The target is the dTTP/UTP pyrophosphatase from Wolbachia sp. subsp. Drosophila simulans.

Target sequence: MTERSLNNLILASSSKRRIALLKQINIEPGLILPADIDEAPLKKELPKDYSIRMAKSKAEKIQSSNPNYFVLGVDTVVACGRRILLKAENVEQAEKCIRLLSGRRHRVYTSVCLLTPDQSKQHIRTVVTIVKFKRLSEQEIKYYLASEEWKNRAGGCNIQGLAGVFVLFLRGSYSSVIGLPLHETYCLLSNYFNFNLY

Starting minibinder sequence: MKKYEEMDEDELVDKINEYINILDDLERQSGKPVLIEFFPSEGGEPGNYTLDQLEQYAVEGEYSDKDKIKLLKRLEKKIKRLRKELKKNQ

The predicted pose of the binder on its target:
């Protein structure tokens, strides 16, 4: 297995946004194999710890069947204080989340975990971004919920879409909020793969 | 309002988050950054902290419950002062 070939890199995520973000920096993983793991938070688990554990678990799950590959696991967590906001599976959950975030800041934690072949080394980076929503009117809430852009997003948040007009400020990494911190990911991969952005 | 000393850690963090959000709005209205002078009980020098730093440290378990309560009292005082200043200037 060559350490210089992206053919030896697995992205343990089916997220189209993460694939697009990697492609934006000329990184195309050789395989895309989503991990199916138990994503329930542990009792009293802090949002940062949860994001790290998920990124690790996804990478480990995929590498257990692919021991000779580098595996990149990623997880994105939206939290209000210590309250973890999971993916909204229906409109009622999405509404609860958006009403909680109205007029409030939330933190977006994205953790990346790079496992080297045979799990000989593990590298973890976590990026935290603060996002503040304006206070939302009932009309804005109804319009956003009807858009269905909340589907499959942590906390129902999709700031690339209509919810972008709710953002009063963002402090941190935009790409991390979208799903993949480009700087930290590039730095991790550049230790093992030879690519040239310049 | 429930006394701070009767709150568990998660309730204290929720209350800190609530006050931080009020201070965010006051910061935007005033156009001036908010800094909080705060001194954790485990010693060291008083520091001037941003709202982002204080919330992060509280959420991540860097402050004891005693220090969270101390922080809440400091945030209350800052909110009261800024509200008075902004009302006076309207």
């Amino acid at each position: 297995m060559t350490e210089r070939s992206l053919n030896n890199l697995i992205l343990a995520s089916s997220s189209k946004r993460r694939i697009a973000l990697l492609k934006q920096i000329n990184i195309e993983p050789g395989l895309i194999l989503p991990a199916d793991i138990d994503e329930a938070p542990l009792k009293k688990e802090l949002p940062k710890d949860y994001s790290i554990r998920m990124a690790k678990s996804k990478a480990e799950k995929i590498q257990s069947s692919n021991p000779n590959y580098f595996v990149l696991g990623v997880d994105t967590v939206v939290a209000c204080g210590r309250r973890i906001l999971l993916k909204a599976e229906n409109v009622e959950q999405a509404e609860k989340c958006i009403r909680l975030l109205s007029g409030r800041r939330h933190r977006v934690y994205t953790s990346v975990c790079l496992l080297t072949p045979d799990q000989s080394k593990q590298h973890i980076r976590t990026v935290v971004t603060i996002v503040k929503f304006k206070r939302l009117s009932e009309q804005e809430i109804k319009y956003y919920l009807a858009s269905e852009e909340w589907k499959n997003r942590a906390g129902g948040c999709n700031i690339q879409g209509l919810a972008g007009v709710f953002v009063l400020f963002l402090r941190g990494s935009y790409s991390s909020v979208i799903g993949l911190p480009l700087h930290e990911t590039y730095c991790l991969l550049s230790n093992y793969f030879n690519f040239n952005l310049y | 309002m429930k006394k701070y000393e009767e709150m568990d850690e998660d309730e204290l963090v929720d209350k800190i988050n609530e006050y931080i959000n009020i201070l965010d709005d006051l910061e935007r209205q005033s156009g001036k950054p908010v800094l909080i002078e705060f001194f954790p009980s485990e010693g060291g020098e008083p520091g001037n902290y941003t709202l982002d730093q204080l919330e992060q440290y509280a959420v991540e378990g860097e402050y004891s419950d005693k220090d969270k309560i101390k922080l809440l009292k400091r945030l209350e005082k800052k909110i009261k002062r800024l509200r008075k200043e902004l009302k006076k200037n309207q």

Nothing here was measured in the laboratory: all structures and effects on binding are a model's predictions.

## Step 1: Position 21

Changing asparagine 21 to glutamate, in the binder's first helix, was predicted to impair binding severely. Asn21 had rested against target Arg104 and hydrogen-bonded to Lys132 and the backbone of Arg105. With glutamate, the binder could not be placed reliably. An acid might seem suited to these basic neighbours, but perhaps the longer side chain did not fit.

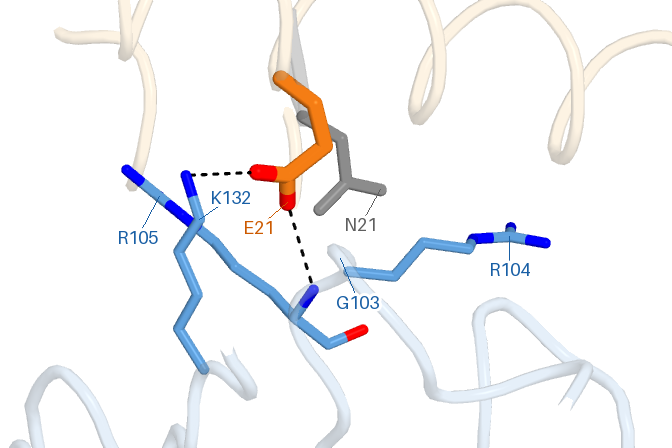
Asparagine 21 to glutamate beside target Arg104, Arg105 and Lys132, with the old side chain gray, the new one orange and target residues blue. Each close-up shows one of several predicted models, with close polar atoms joined by dashes; a bond that most other predictions lack is treated as absent in the text.

## Step 2: Position 52

Computed binding fell sharply on changing aspartate 52 to phenylalanine in the second helix. Asp52 had formed salt bridges with target Arg105 and Arg171, touched Ile130 and made a backbone hydrogen bond to Arg107. No dependable complex emerged, plausibly because a bulky neutral ring cannot replace that charge pairing. The starting design remained the running best.

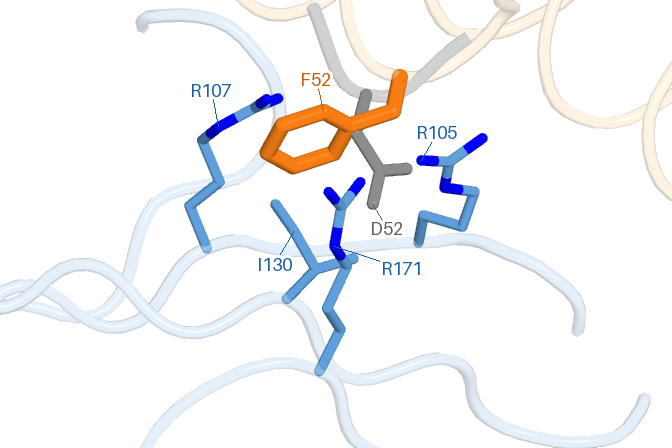
Aspartate 52 to phenylalanine, with target Arg105, Arg107, Ile130 and Arg171.

## Step 3: Position 59

The change of valine 59 to isoleucine, also in the second helix, ranked better and was carried forward. Like valine, isoleucine lay against target Gly81 and made a backbone hydrogen bond to Arg82, but it also reached Arg107. Its extra carbon probably made the packing snugger.

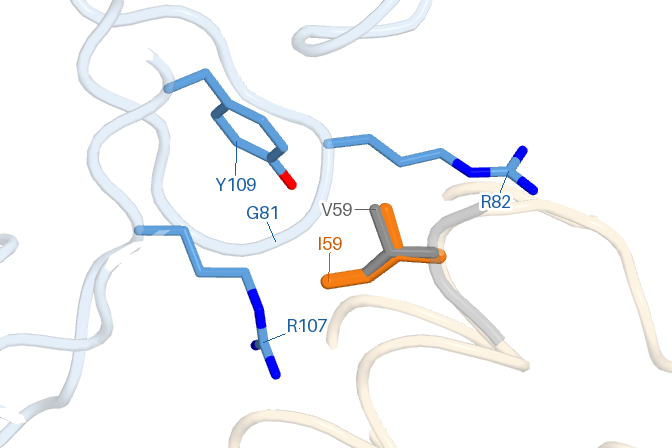
Valine 59 to isoleucine, with target Gly81, Arg82, Arg107 and Tyr109.

## Step 4: Position 21

Changing asparagine 21 to serine was predicted to improve binding, giving a new running best. Serine gave up the side-chain hydrogen bond to target Lys132 but preserved the position's other contacts. Along the helix, binder Val13 now touched target Gly81, binder Asp14 paired with target Arg104, and binder Asn17 hydrogen-bonded to the target backbone at Arg105. The smaller residue may have let the helix settle closer.

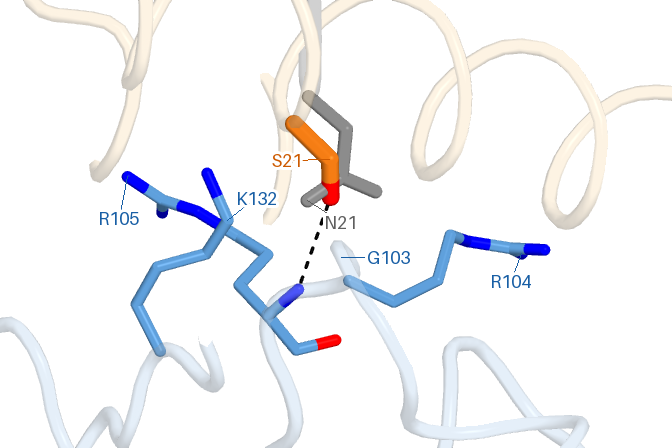
Asparagine 21 to serine, with target Gly103, Arg104, Arg105 and Lys132.

## Step 5: Position 59

Returning isoleucine 59 to valine left computed binding about level, and isoleucine stayed. Binder residues 59 and 55 stopped packing against target Arg107, and binder Arg28 against target Leu168. Isoleucine's earlier advantage thus seemed less important once the binder had Ser21.

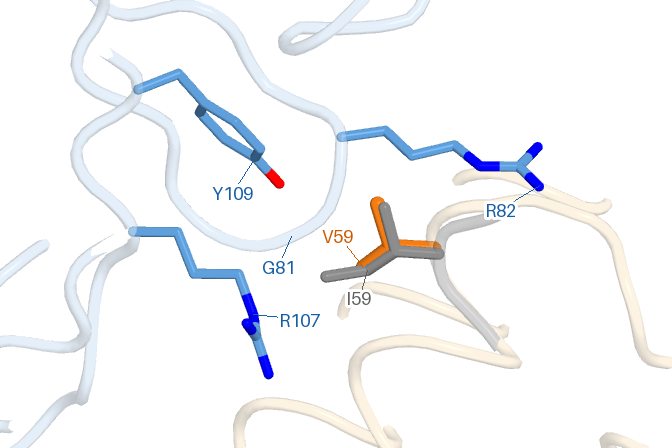
Isoleucine 59 to valine, with target Gly81, Arg82, Arg107 and Tyr109.

## Step 6: Position 51

Changing leucine 51 to tyrosine in the second helix made little difference to the ranking and was not kept. Either side chain only grazed target Arg105, suggesting a peripheral position. A salt bridge appeared between binder Glu60 and target Lys48, without evident benefit.

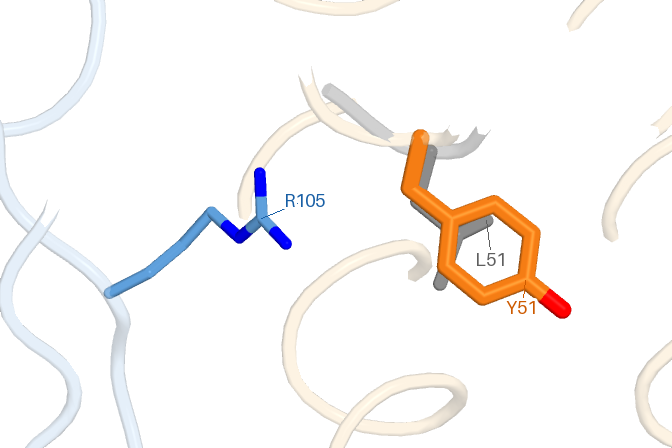
Leucine 51 to tyrosine, with target Arg105.

## Step 7: Positions 24 and 59

Together, aspartate 24 to tryptophan and isoleucine 59 to phenylalanine ranked far worse than the running best. In the first helix, Asp24 had formed salt bridges with target Arg105 and Lys132 and leaned on Phe169, while binder Ile59 had fitted against target Gly81 and Arg107. The variant had no trustworthy binding arrangement. Lost charge or added bulk could explain this, but neither change can be blamed individually.

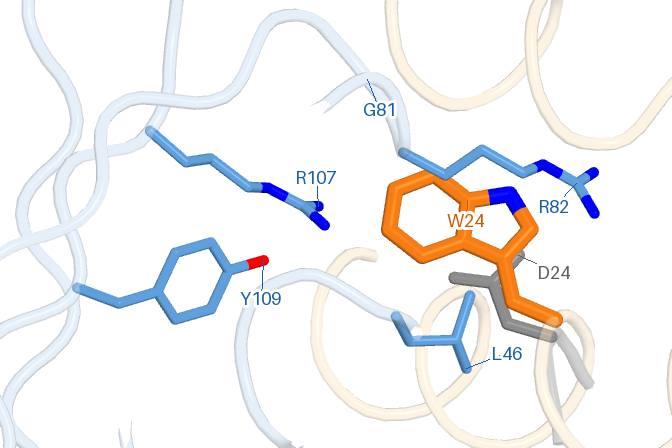
Aspartate 24 to tryptophan, with the old binder laid onto the new pose and target Leu46, Gly81, Arg82, Arg107 and Tyr109 drawn.

## Step 8: Position 9

Computed binding held steady on changing glutamate 9 to tryptophan in the first helix, and the running best stood. Tryptophan still lay against target Arg82 but could not form glutamate's salt bridge. Binder Lys68 was no longer near that arginine, so reduced repulsion may have offset the loss.

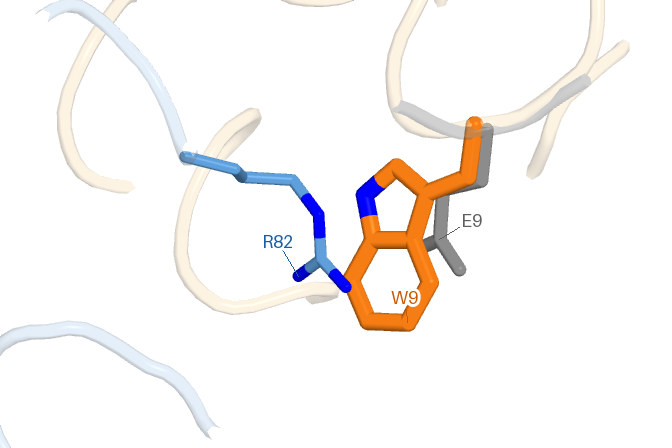
Glutamate 9 to tryptophan, with target Arg82.

## Step 9: Position 17

Changing asparagine 17 to aspartate in the first helix probably impaired predicted binding and was dropped. The amide had hydrogen-bonded to target Arg104 and the backbone of Arg105. Aspartate formed a salt bridge with Arg104 and took over binder Val13's contact with target Gly81, but lost the backbone bond. For this short side chain, the new charge pair may have been insufficient compensation.

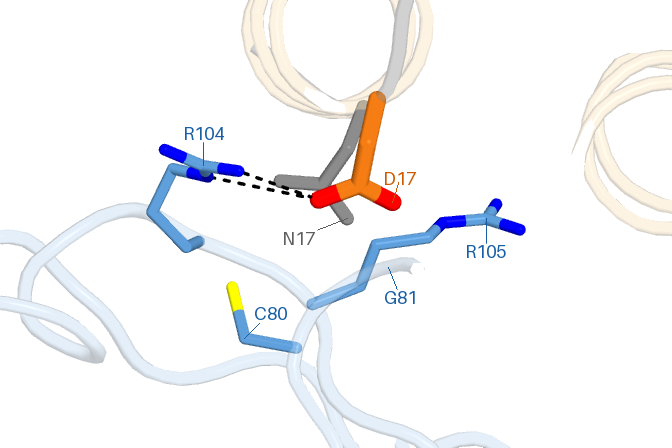
Asparagine 17 to aspartate, with target Cys80, Gly81, Arg104 and Arg105.

## Step 10: Position 52

With the change of aspartate 52 to tyrosine, computed binding went down. Tyrosine retained the backbone hydrogen bond to target Arg107 and lay against Ile130 and Arg171, but the salt bridges to Arg105 and Arg171 vanished. Taken with the phenylalanine result, this suggested that the arginine cluster favors a small acid over an aromatic ring. The binder kept Asp52.

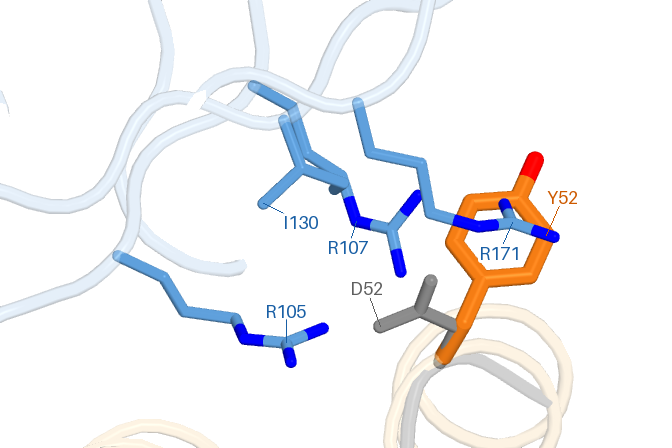
Aspartate 52 to tyrosine, with target Arg105, Arg107, Ile130 and Arg171.

## Step 11: Position 59

The change of isoleucine 59 to glutamate ranked worse and was set aside. Glutamate gained a salt bridge to target Arg107 and a hydrogen bond to Tyr109. However, binder residues 59 and 55 no longer packed against Arg107, and binder Asp14 lost its pairing with target Arg83. The new polar contacts may not have repaid the cost of stripping water from a carboxylate.

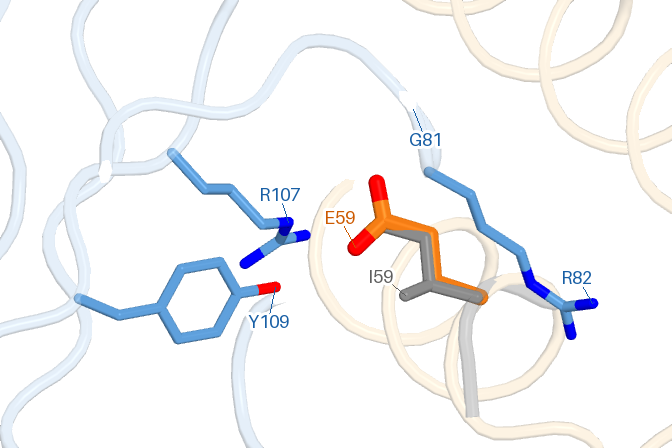
Isoleucine 59 to glutamate, with target Gly81, Arg82, Arg107 and Tyr109.

## Step 12: Positions 17 and 28

Combining asparagine 17 to histidine with arginine 28 to glutamate left predicted binding essentially unchanged, so neither was adopted. Histidine kept the hydrogen bond to the target backbone at Arg105 and nestled against Cys80, Gly81, Arg104 and Arg105. Farther along the first helix, Arg28 had touched target Leu168 and bonded to its backbone, whereas glutamate found no lasting partner. Gains and losses may have cancelled, though the changes were not tested separately.

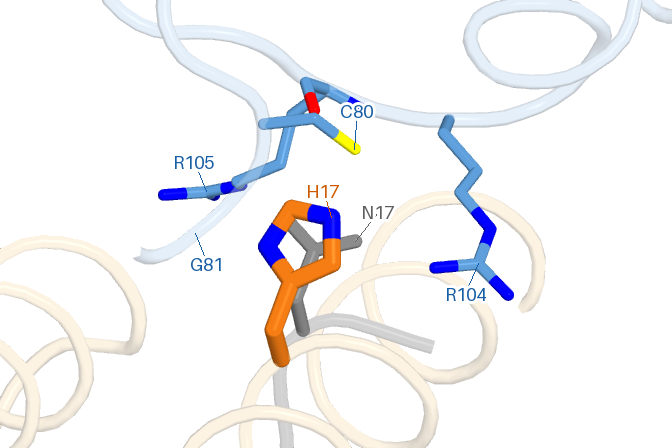
Asparagine 17 to histidine, with target Cys80, Gly81, Arg104 and Arg105.

## Step 13: Position 17

Changing asparagine 17 to glutamate ranked on a par with the running best, which was retained. Like aspartate, glutamate paired with target Arg104 and lost the bond to the Arg105 backbone. Its longer chain also rested against Arg105, which may explain why it was tolerated.

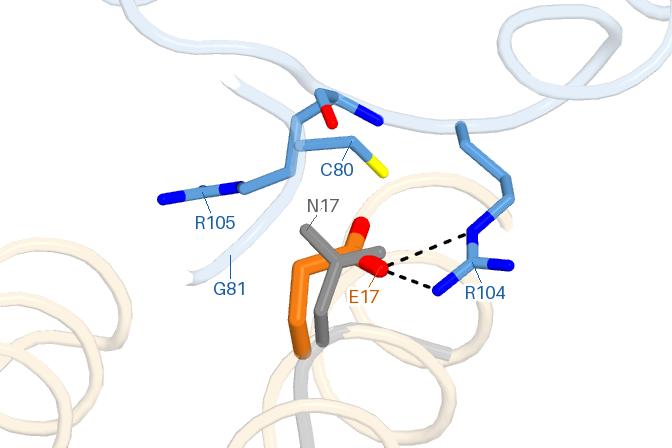
Asparagine 17 to glutamate, with target Cys80, Gly81, Arg104 and Arg105.

## Step 14: Positions 9 and 28

When glutamate 9 to aspartate was combined with arginine 28 to methionine, computed binding went up, and both were kept. Binder Asp9 held the salt bridge to target Arg82 without packing against it. Binder Met28 lost the hydrogen bond to the target backbone but lay across target Leu168 and Phe169. A flexible nonpolar chain plausibly suits that hydrophobic patch, although the gain cannot be assigned to either change alone.

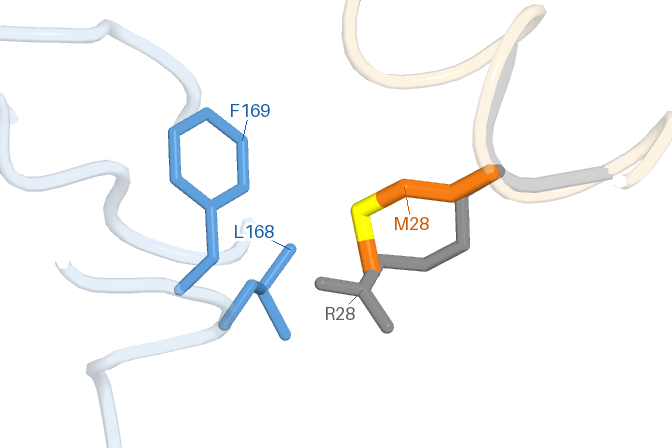
Arginine 28 to methionine, with target Leu168 and Phe169.

## The resulting design

The best design overall carried Asp9, Ser21, Met28 and Ile59, and ranked far better than the start, with a confidently modelled interface.

Final sequence: MKKYEEMDDDELVDKINEYISILDDLEMQSGKPVLIEFFPSEGGEPGNYTLDQLEQYAIEGEYSDKDKIKLLKRLEKKIKRLRKELKKNQ

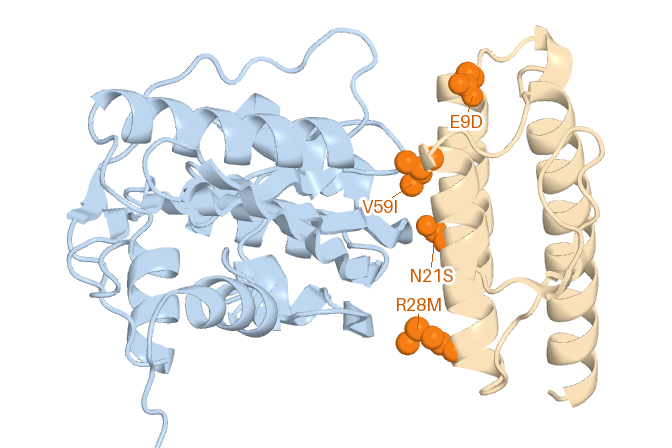
The whole final complex, with the target pale blue, the binder pale orange and side chains that differ from the start as orange spheres.

On this arginine-rich surface, the predictions favor well-placed acids. Binder Asp52 and Glu55 engaged the cluster of target Arg105, Arg107 and Arg171, while binder aspartates 9, 10, 14, 24 and 25 met target Lys44, Arg82, Arg104, Arg105 and Lys132. The evidence was strongest at position 52; the charge at 9 seemed dispensable, and the others were never varied alone.

Among these charges, the predictions favor a small hydrogen-bonding serine at binder position 21, a branched nonpolar residue at 59, and methionine at 28 together with aspartate at 9. Asparagine served at 17, where glutamate was also tolerated. They disfavor aromatic rings at 52, glutamate at 21 or 59, paired bulky aromatics at 24 and 59, and probably aspartate at 17. Even against so basic a site, an extra acid was not enough to improve predicted binding.